Designing a minibinder against the copper chaperone PCu(A)C

The target was the copper chaperone PCu(A)C from Pusillimonas.

Target sequence: MLRTLLNTSVVILMSSGVAVAAHHGAHGQPPAHGGQPHAMAHAAPQTDTARLPVAQGVVADACWIRLLPAPAPSAGYFVLKNNTNAPVSLVGAAAPKDYGLLMVHQTRHENGMSRMGMVDEVAVPVGGQLEFKPGGYHIMLEQPRRDVAVGDTIQVDLVLKSGEKVVASCEVKPAGTMPRMMSH

Starting binder sequence: EEEEEVDEEELIKFLQKIIQKNPDSMKGVKEIKYKNTTIKLDEDDDGEPYVDKIENGEKGITKKDIYYILAAVADHDPEDDDDVPIIIIEDDNQ

Co-folded model of the target and the binder:
């Protein structure tokens, strides 16, 4: 009847790499971790984006997430716009309140093959934009920290090579939002 | 409570259902490859695509592998009149 409190106290601590991500207990190791979120391996923990400065002139519009039932990865789509005087590169993403791992993916078509995989860097030229859409670039969202539901809004921090972030507000949409159902 | 439990057979049924709901996007796809696993597709007498068999290397696919394949199929959207007989999903941990 009142088992809800039990759930909250036990499960949350076990599911988080919080000790790892919160291992800012680098009282003696400030520089060893800082500037290389992708220097080691693709499976590195998410960058702590809370302290990153927000980029000016770079925006992510029309962000939405196609939700799949956990534990299947969900996908994020948006239009990344560069209104600055310099090229920018997307190098990562995080949703620290809602997901434990985000990765930038690209689907390529070549020689009769469709190849989907992680990419380390996506460039957006000066004054340009890049659409993330089904069958192309997308963000994979894994390890939900809570039950994410259709109609939720998820804050996604897109991490730029400059060390700045772009904050996107993404609407969660049902899994039935298939690529072909959008063809009108 | 509202979470759908999905074992391997249920994930395969989801994959089949997604393929059958979007036959144009999966038209001509003969294989989906992830790690040492190949999902072979075929068409029935009515031209409807279906999962013919799953070929594994040493062990078979994990639940995580099945979920990655499901996500990749759900994102699959070939442009124009592409012939895409093979879908390859790269291992993000490589």
């Amino acid at each position: 009847m009142l088992r809800t409190l039990l759930n909250t106290s036990v499960v949350i601590l076990m599911s988080s790499g919080v000790a790892v991500a919160a291992h800012h207990g680098a009282h003696g190791q400030p520089p060893a971790h800082g500037g290389q979120p992708h220097a080691m391996a693709h499976a590195a923990p998410q960058t702590d984006t809370a302290r990153l400065p927000v980029a000016q002139g770079v925006v992510a519009d029309a962000c939405w997430i196609r939700l799949l039932p956990a534990p299947a990865p969900s996908a994020g789509y948006f239009v990344l716009k560069n209104n600055t005087n310099a090229p920018v590169s997307l190098v990562g993403a995080a949703a620290p309140k809602d997901y434990g791992l985000l990765m930038v993916h690209q689907t390529r078509h070549e020689n009769g093959m469709s190849r989907m995989g992680m990419v380390d860097e996506v460039a957006v030229p000066v004054g340009g934009q890049l659409e993330f859409k089904p069958g192309g670039y997308h963000i994979m969202l894994e390890q939900p920290r809570r039950d994410v539901a259709v109609g939720d809004t998820i804050q996604v921090d897109l991490v730029l090579k400059s060390g700045e972030k772009v904050v996107a507000s993404c609407e969660v949409k049902p899994a039935g939002t298939m690529p072909r159902m959008m063809s009108h | 409570e509202e979470e759908e439990e999905v074992d391997e057979e249920e994930l395969i049924k989801f994959l089949q259902k997604i393929i059958q709901k979007n036959p144009d996007s999966m038209k001509g796809v003969k294989e989906i490859k992830y790690k040492n696993t190949t999902i072979k597709l075929d068409e029935d007498d009515d031209g409807e695509p279906y999962v013919d068999k799953i070929e594994n290397g040493e062990k078979g696919i994990t639940k995580k592998d099945i979920y990655y394949i499901l996500a990749a199929v759900a994102d699959h959207d070939p442009e124009d009149d592409d012939d895409v007989p093979i879908i390859i999903i790269e291992d993000d941990n490589q």

All structures and outcomes described here were predicted by computation, and none was measured.

The first mutant was D77E, in a binder loop where the aspartate rested against the target's P134. It scored level with the starting design, which remained the running best. The glutamate met the same proline, so the longer side chain apparently added little.

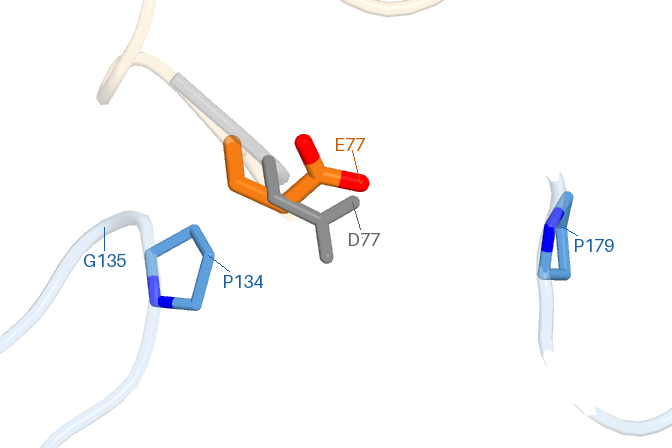
Binder change D77E near the target's P134, G135 and P179, with the old side chain in gray, the new one in orange and target residues in blue. These views use one predicted model apiece and draw its polar contacts as dashes; only those that persist from model to model count as bonds in the text.

L70Y altered a leucine in the binder's second helix that had no lasting contact with the target. This mutant outperformed the start in silico and became the running best. The tyrosine lay against the target's L68, P69 and A72, and its broad ring probably covered nonpolar surface that leucine had left open. The pose also shifted, and binder Y68 traded a hydrogen bond to the target's E142 for one to H105.

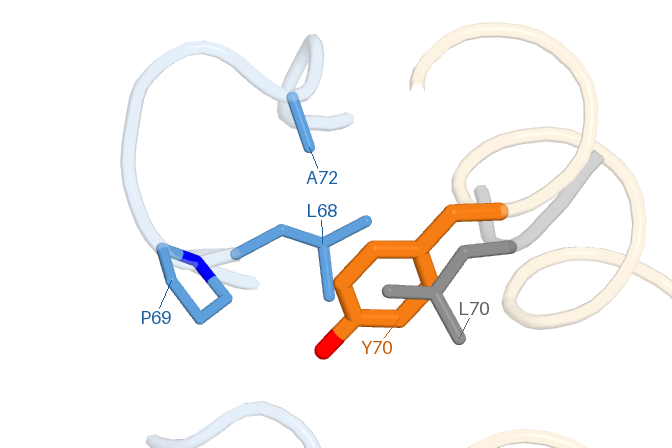
Binder change L70Y with the target's L68, P69 and A72.

D24K reversed the charge of a binder loop residue that made no regular target contact. The mutant scored on a par with the running best and was not kept. The lysine came near the target's R180, but any repulsion between these positive groups seemed to cost little.

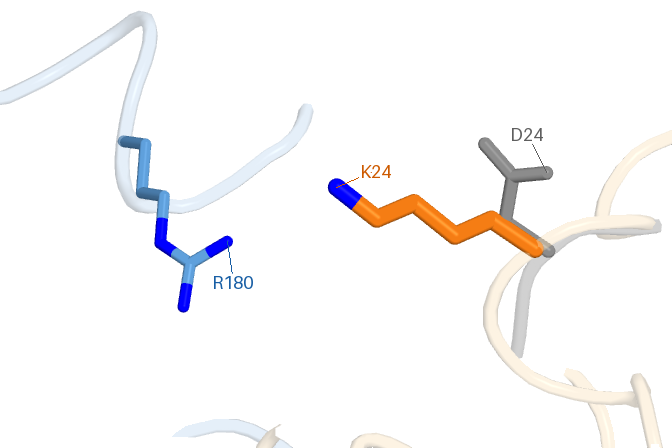
Binder change D24K with the target's R180.

Next came D75E+D82E+I86T. D75, in the binder's second helix, hydrogen bonded to the target's Y77, T107, H138 and G135 backbone, and touched P134. Loop residue D82 had no stable contact, while I86, in the binder's fourth strand, paired with the backbone of the target's G112 and S114 and leaned on M113. The mutant scored about the same as the running best and was set aside. Binder E75 lost T107 but kept the other bonds and reached the target's M116, and E82 bonded to the target's H109. T86 preserved the contacts of isoleucine, plausibly because both are beta-branched residues suited to a strand.

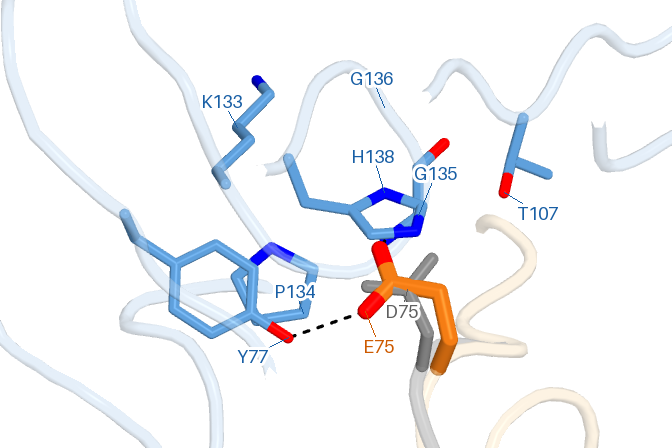
Binder change D75E with the target's Y77, T107, P134, G135 and H138 among the surrounding residues.

N93Y replaced an asparagine near the binder's C-terminus that had no consistent target partner. It underperformed the running best in silico. The tyrosine found no partner either, and as the pose moved, binder E90 slipped off the target's M116 and G117 and binder D92 lost its hydrogen bond to H105. The ring may have disturbed the way the tail lay along the target.

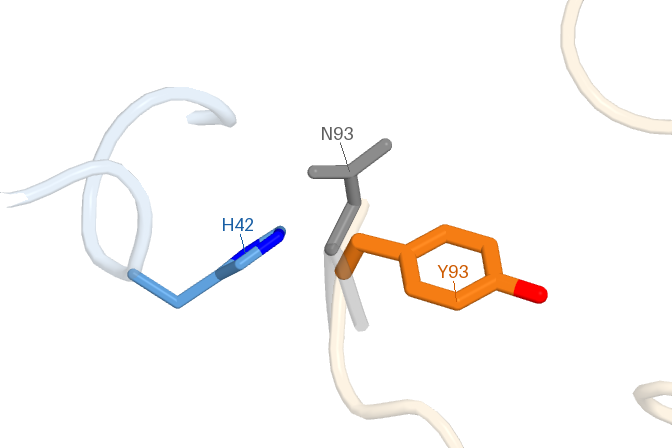
Binder change N93Y with the target's H42.

In D75E+I88T+Q94Y, the binder's hydrogen-bonding D75 was changed along with I88 and the uninvolved terminal Q94. I88, in the fourth strand, sat against the target's M113 and R115 and paired with the backbone of S114 and M116. This mutant scored below the running best. Binder T88 kept the backbone bonds but lost the side-chain packing, Y94 engaged nothing, and E75 kept most of its bonds. Threonine may have been too small and polar to cover the methionine and the arginine's hydrocarbon stem, though the change was not isolated.

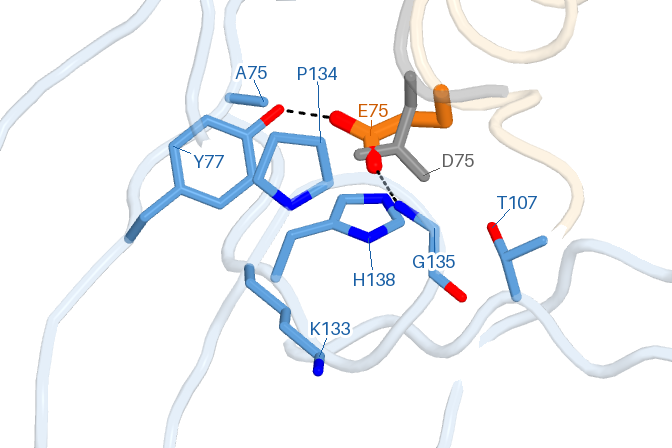
Binder change D75E with target residues including A75, Y77, T107, G135 and H138.

D75E was then made alone, at the binder aspartate bonded to the target's Y77, T107, G135 and H138. It scored neither clearly above nor below the running best, which stood. Glutamate gave up T107, held the other bonds and added packing against the target's Y77 and M116. The site seemed to accept a carboxylate of either length, pointing to I88T or Q94Y as the likelier problem in the previous mutant.

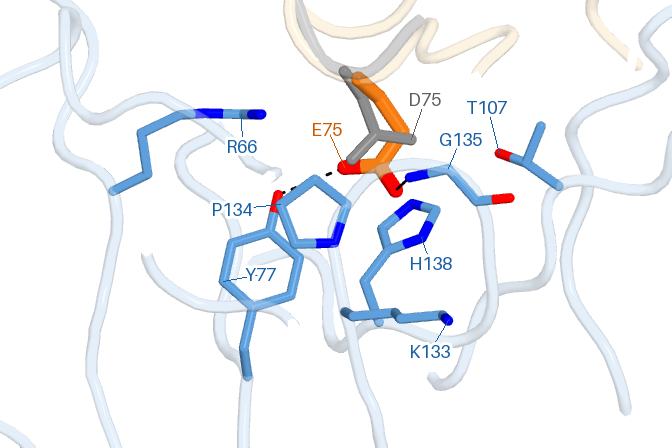
Binder change D75E, with the old binder overlaid on the new pose, among target residues including R66, Y77, T107 and H138.

D75N+V84N+N93D combined the same polar binder position with V84, a loop residue nestled against the target's H109, M113 and S114, and the unengaged N93. The mutant scored much like the running best and was not carried forward. Binder N75 still bonded to the target's Y77, but no longer to T107 or H138. Binder N84 bonded to the backbone of the target's G112 and M113, D81 to the target's H109 and S114, and D93 to nothing. The new loop bonds may have offset the losses at position 75.

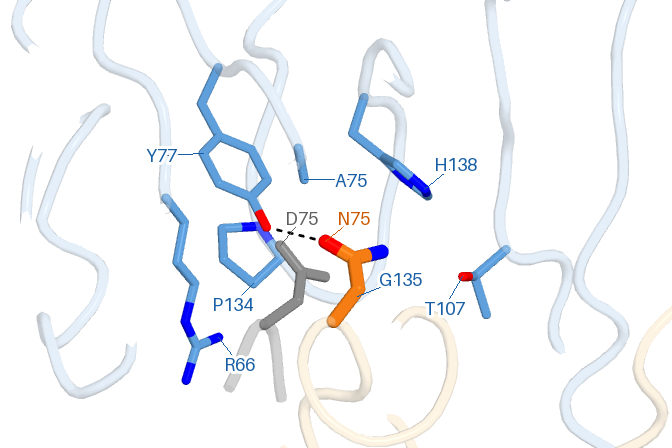
Binder change D75N with target residues including R66, Y77, T107, G135 and H138.

Y67H+D75S+I86M involved Y67, which lay in the binder's second helix against the target's P71 and A72, together with D75 at the polar site and I86 beside the target's M113. It scored far below the running best. Binder H67 left the proline patch for the target's E142, S75 made none of aspartate's side-chain hydrogen bonds, and M86 lost the backbone bond to the target's G112. Binder Y70 also came away from the target's L68. Both helix and strand seemed to suffer, so no single change could be blamed.

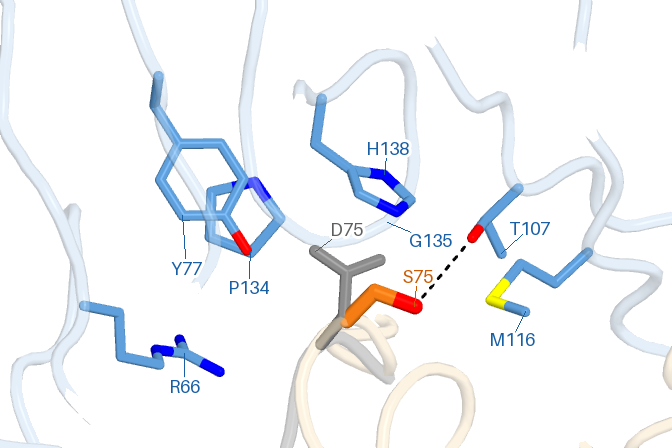
Binder change D75S with target residues including R66, Y77, T107, M116 and H138.

I86K changed only the binder isoleucine that touched the target's M113 and paired with G112 and S114. In silico it underperformed the running best by a wide margin. The binder adopted a different pose, in which the lysine had no lasting target contact. Since threonine had been tolerated here, the position probably favored a compact, branched side chain over a long, charged one.

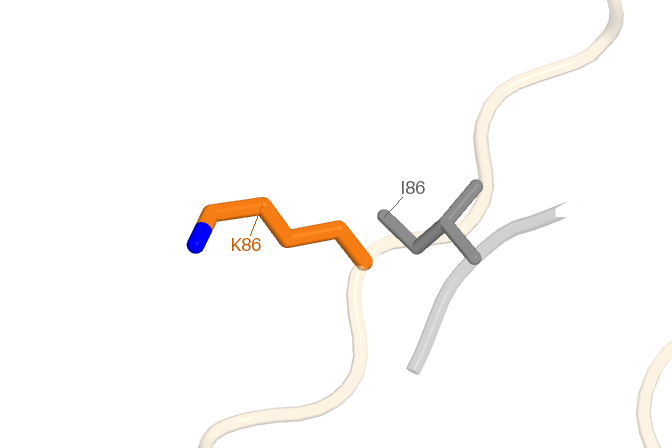
Binder change I86K, with the old binder overlaid on the new pose and no target residue near enough to draw.

The mutant Y70F+E90H+Q94L took the hydroxyl from binder Y70, which covered the target's L68, P69 and A72. It also replaced binder E90, a loop residue lying along the target's R115, M116 and G117, and the free Q94. It scored below the running best. Binder F70 lost the target's A72 and H90 retained only M116, although L94 gained contacts with G117 and M118. Binder Y68 and D92 both lost their bonds to the target's H105. These losses presumably outweighed the gain at the terminus, but the changes could not be separated.

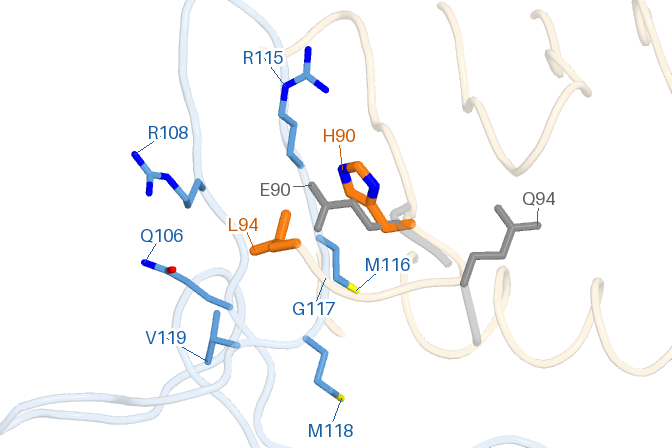
Binder changes E90H and Q94L with target residues including R115, M116, G117 and M118.

D75T returned to the binder aspartate that bonded to the target's Y77, T107 and H138. The mutant underperformed the running best in silico. Threonine kept the backbone bond to the target's G135 and still touched H138, but, like serine, formed no side-chain hydrogen bonds. A short hydroxyl side chain apparently could not stand in for a carboxylate here.

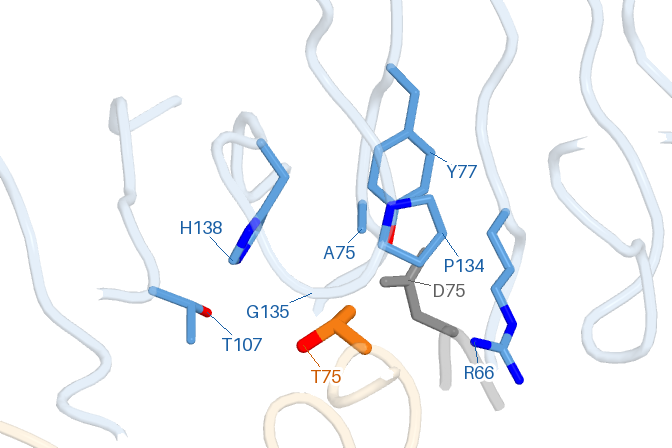
Binder change D75T with target residues including R66, Y77, T107, G135 and H138.

D92E lengthened a binder tail residue that touched the target's M103 and hydrogen bonded to H105 and the M118 backbone. It scored about even with the running best and was dropped. Glutamate kept only the H105 bond, suggesting that the other contacts contributed little.

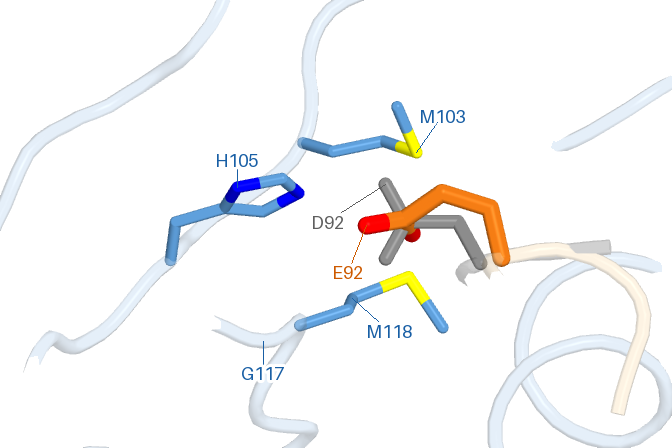
Binder change D92E with the target's M103, H105, G117 and M118.

S25Y+D75E+P85D paired the change at the binder's polar site with changes in its loops, where S25 had no regular contact and P85 rested on the target's G112. This mutant scored above the running best and took its place. Binder Y25 lay against the target's G176 and hydrogen bonded to its backbone, while E75 formed a salt bridge with the target's R66. Binder D85 made a backbone bond to G112, perhaps helped by the removal of proline's constraining ring. Binder E79 and D81 also reached the target's R180 and H109, respectively. Because D75E alone had made no difference, the gain probably needed at least one of the loop changes.

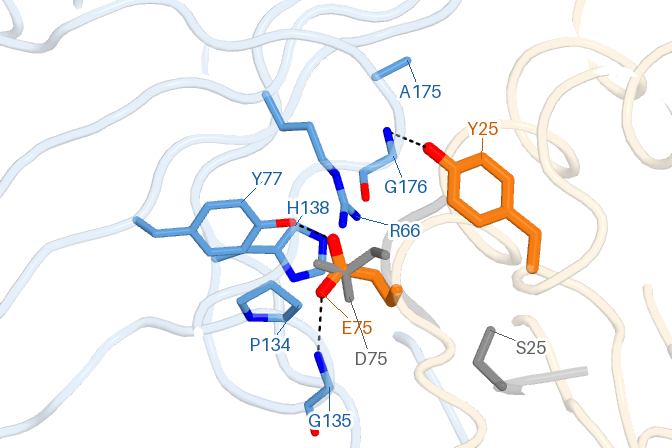
Binder changes D75E and S25Y with target residues including R66, Y77, H138, A175 and G176.

T62Y enlarged a binder loop residue with no stable target contact. It scored below the new running best. The tyrosine made no contact of its own, and in the shifted pose binder Y70 lost the target's A72 and binder D77 lost a salt bridge to R180. The effect was presumably indirect, and the contacts did not reveal its cause.

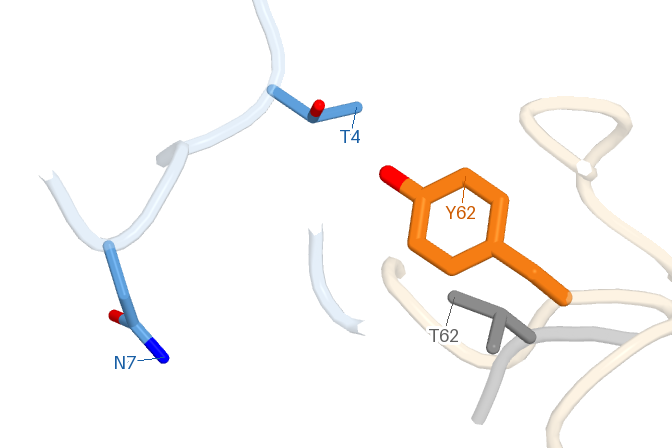
Binder change T62Y with the target's T4 and N7.

Y25R+A72D+I88M changed binder Y25 at the target's G176, binder A72, a helix residue against the target's M116, and binder I88 beside the target's M113 and R115. The mutant heavily underperformed the running best in silico. Binder R25 lost G176 and sat near the like-charged target R66. D72 put a charge against the nonpolar M116, and binder Y68 came off the target's M116 and M140. Since M88 kept isoleucine's contacts, the charged replacements were the likelier culprits, though neither was tested alone.

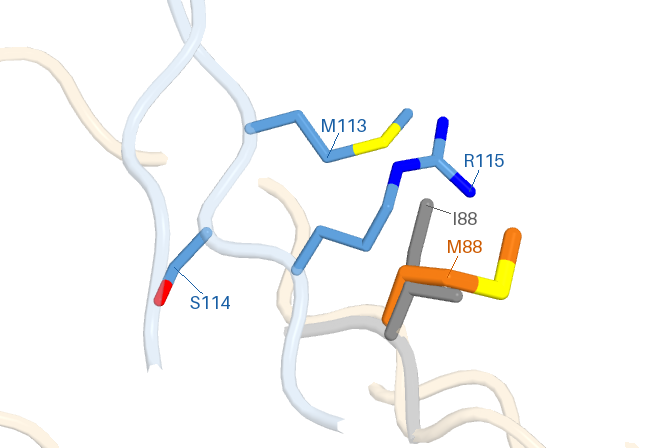
Binder change I88M with the target's M113, S114 and R115.

D24K was tried again, now next to Y25, with the binder aspartate still lacking a regular target contact. This time it scored below the running best. The lysine had no lasting contact, but the pose shifted, and binder E79 lost its salt bridge to the target's R180 while D81 lost its bond to H109. These contacts had arrived since the earlier attempt, which may explain why a once harmless change now carried a cost.

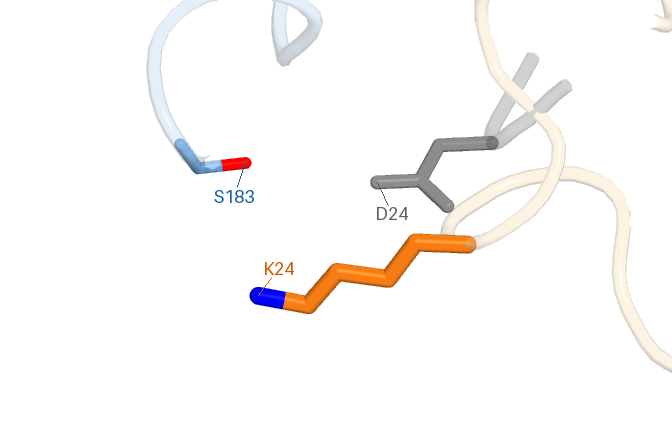
Binder change D24K, with the old binder overlaid on the new pose, near the target's S183.

The best design overall therefore carried S25Y+L70Y+D75E+P85D. It scored far above the start and had a confidently predicted interface.

Final binder sequence: EEEEEVDEEELIKFLQKIIQKNPDYMKGVKEIKYKNTTIKLDEDDDGEPYVDKIENGEKGITKKDIYYIYAAVAEHDPEDDDDVDIIIIEDDNQ

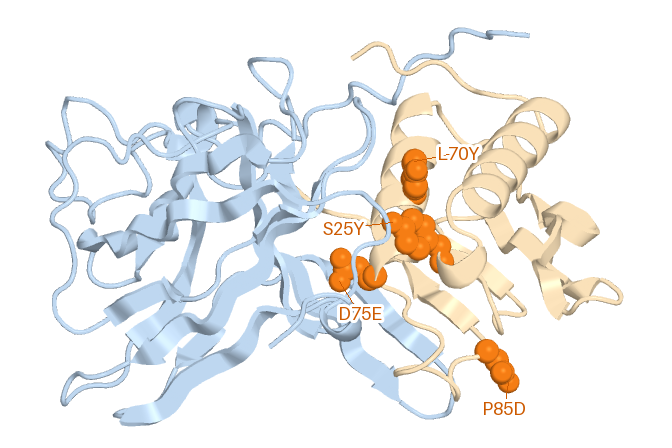
The whole final complex, with the target in pale blue, the binder in pale orange and side chains that differ from the start as orange spheres.

Against this target, the predictions favored a helix and a strand working together. On the binder's helix, tyrosines at 67 and 70 covered the target's nonpolar stretch from L68 to A72, with Y70 giving the only gain traced to a single change. Binder Y68, A71 and A72 supplied uncharged surface for the target's M116 and M140. Binder position 75 favored a carboxylate among the target's R66, Y77 and H138, although asparagine was tolerated in one combination.

Along the binder's strand, the predictions favored backbone pairing with the target's G112, S114 and M116, a beta-branched residue at 86 and probably a sizeable nonpolar one at 88. Around this core, the best model placed binder Y25 on the target's G176, and acidic binder residues at 77 and 79 by the target's R180, at 81 by H109 and at 92 by H105. The predictions argued against lysine at binder position 86, short hydroxyl side chains at 75, tyrosine at 62 or 93, and lysine at 24 in the final design. Less certainly, they also disfavored a charge against the target's M116 or a positive group near its R66.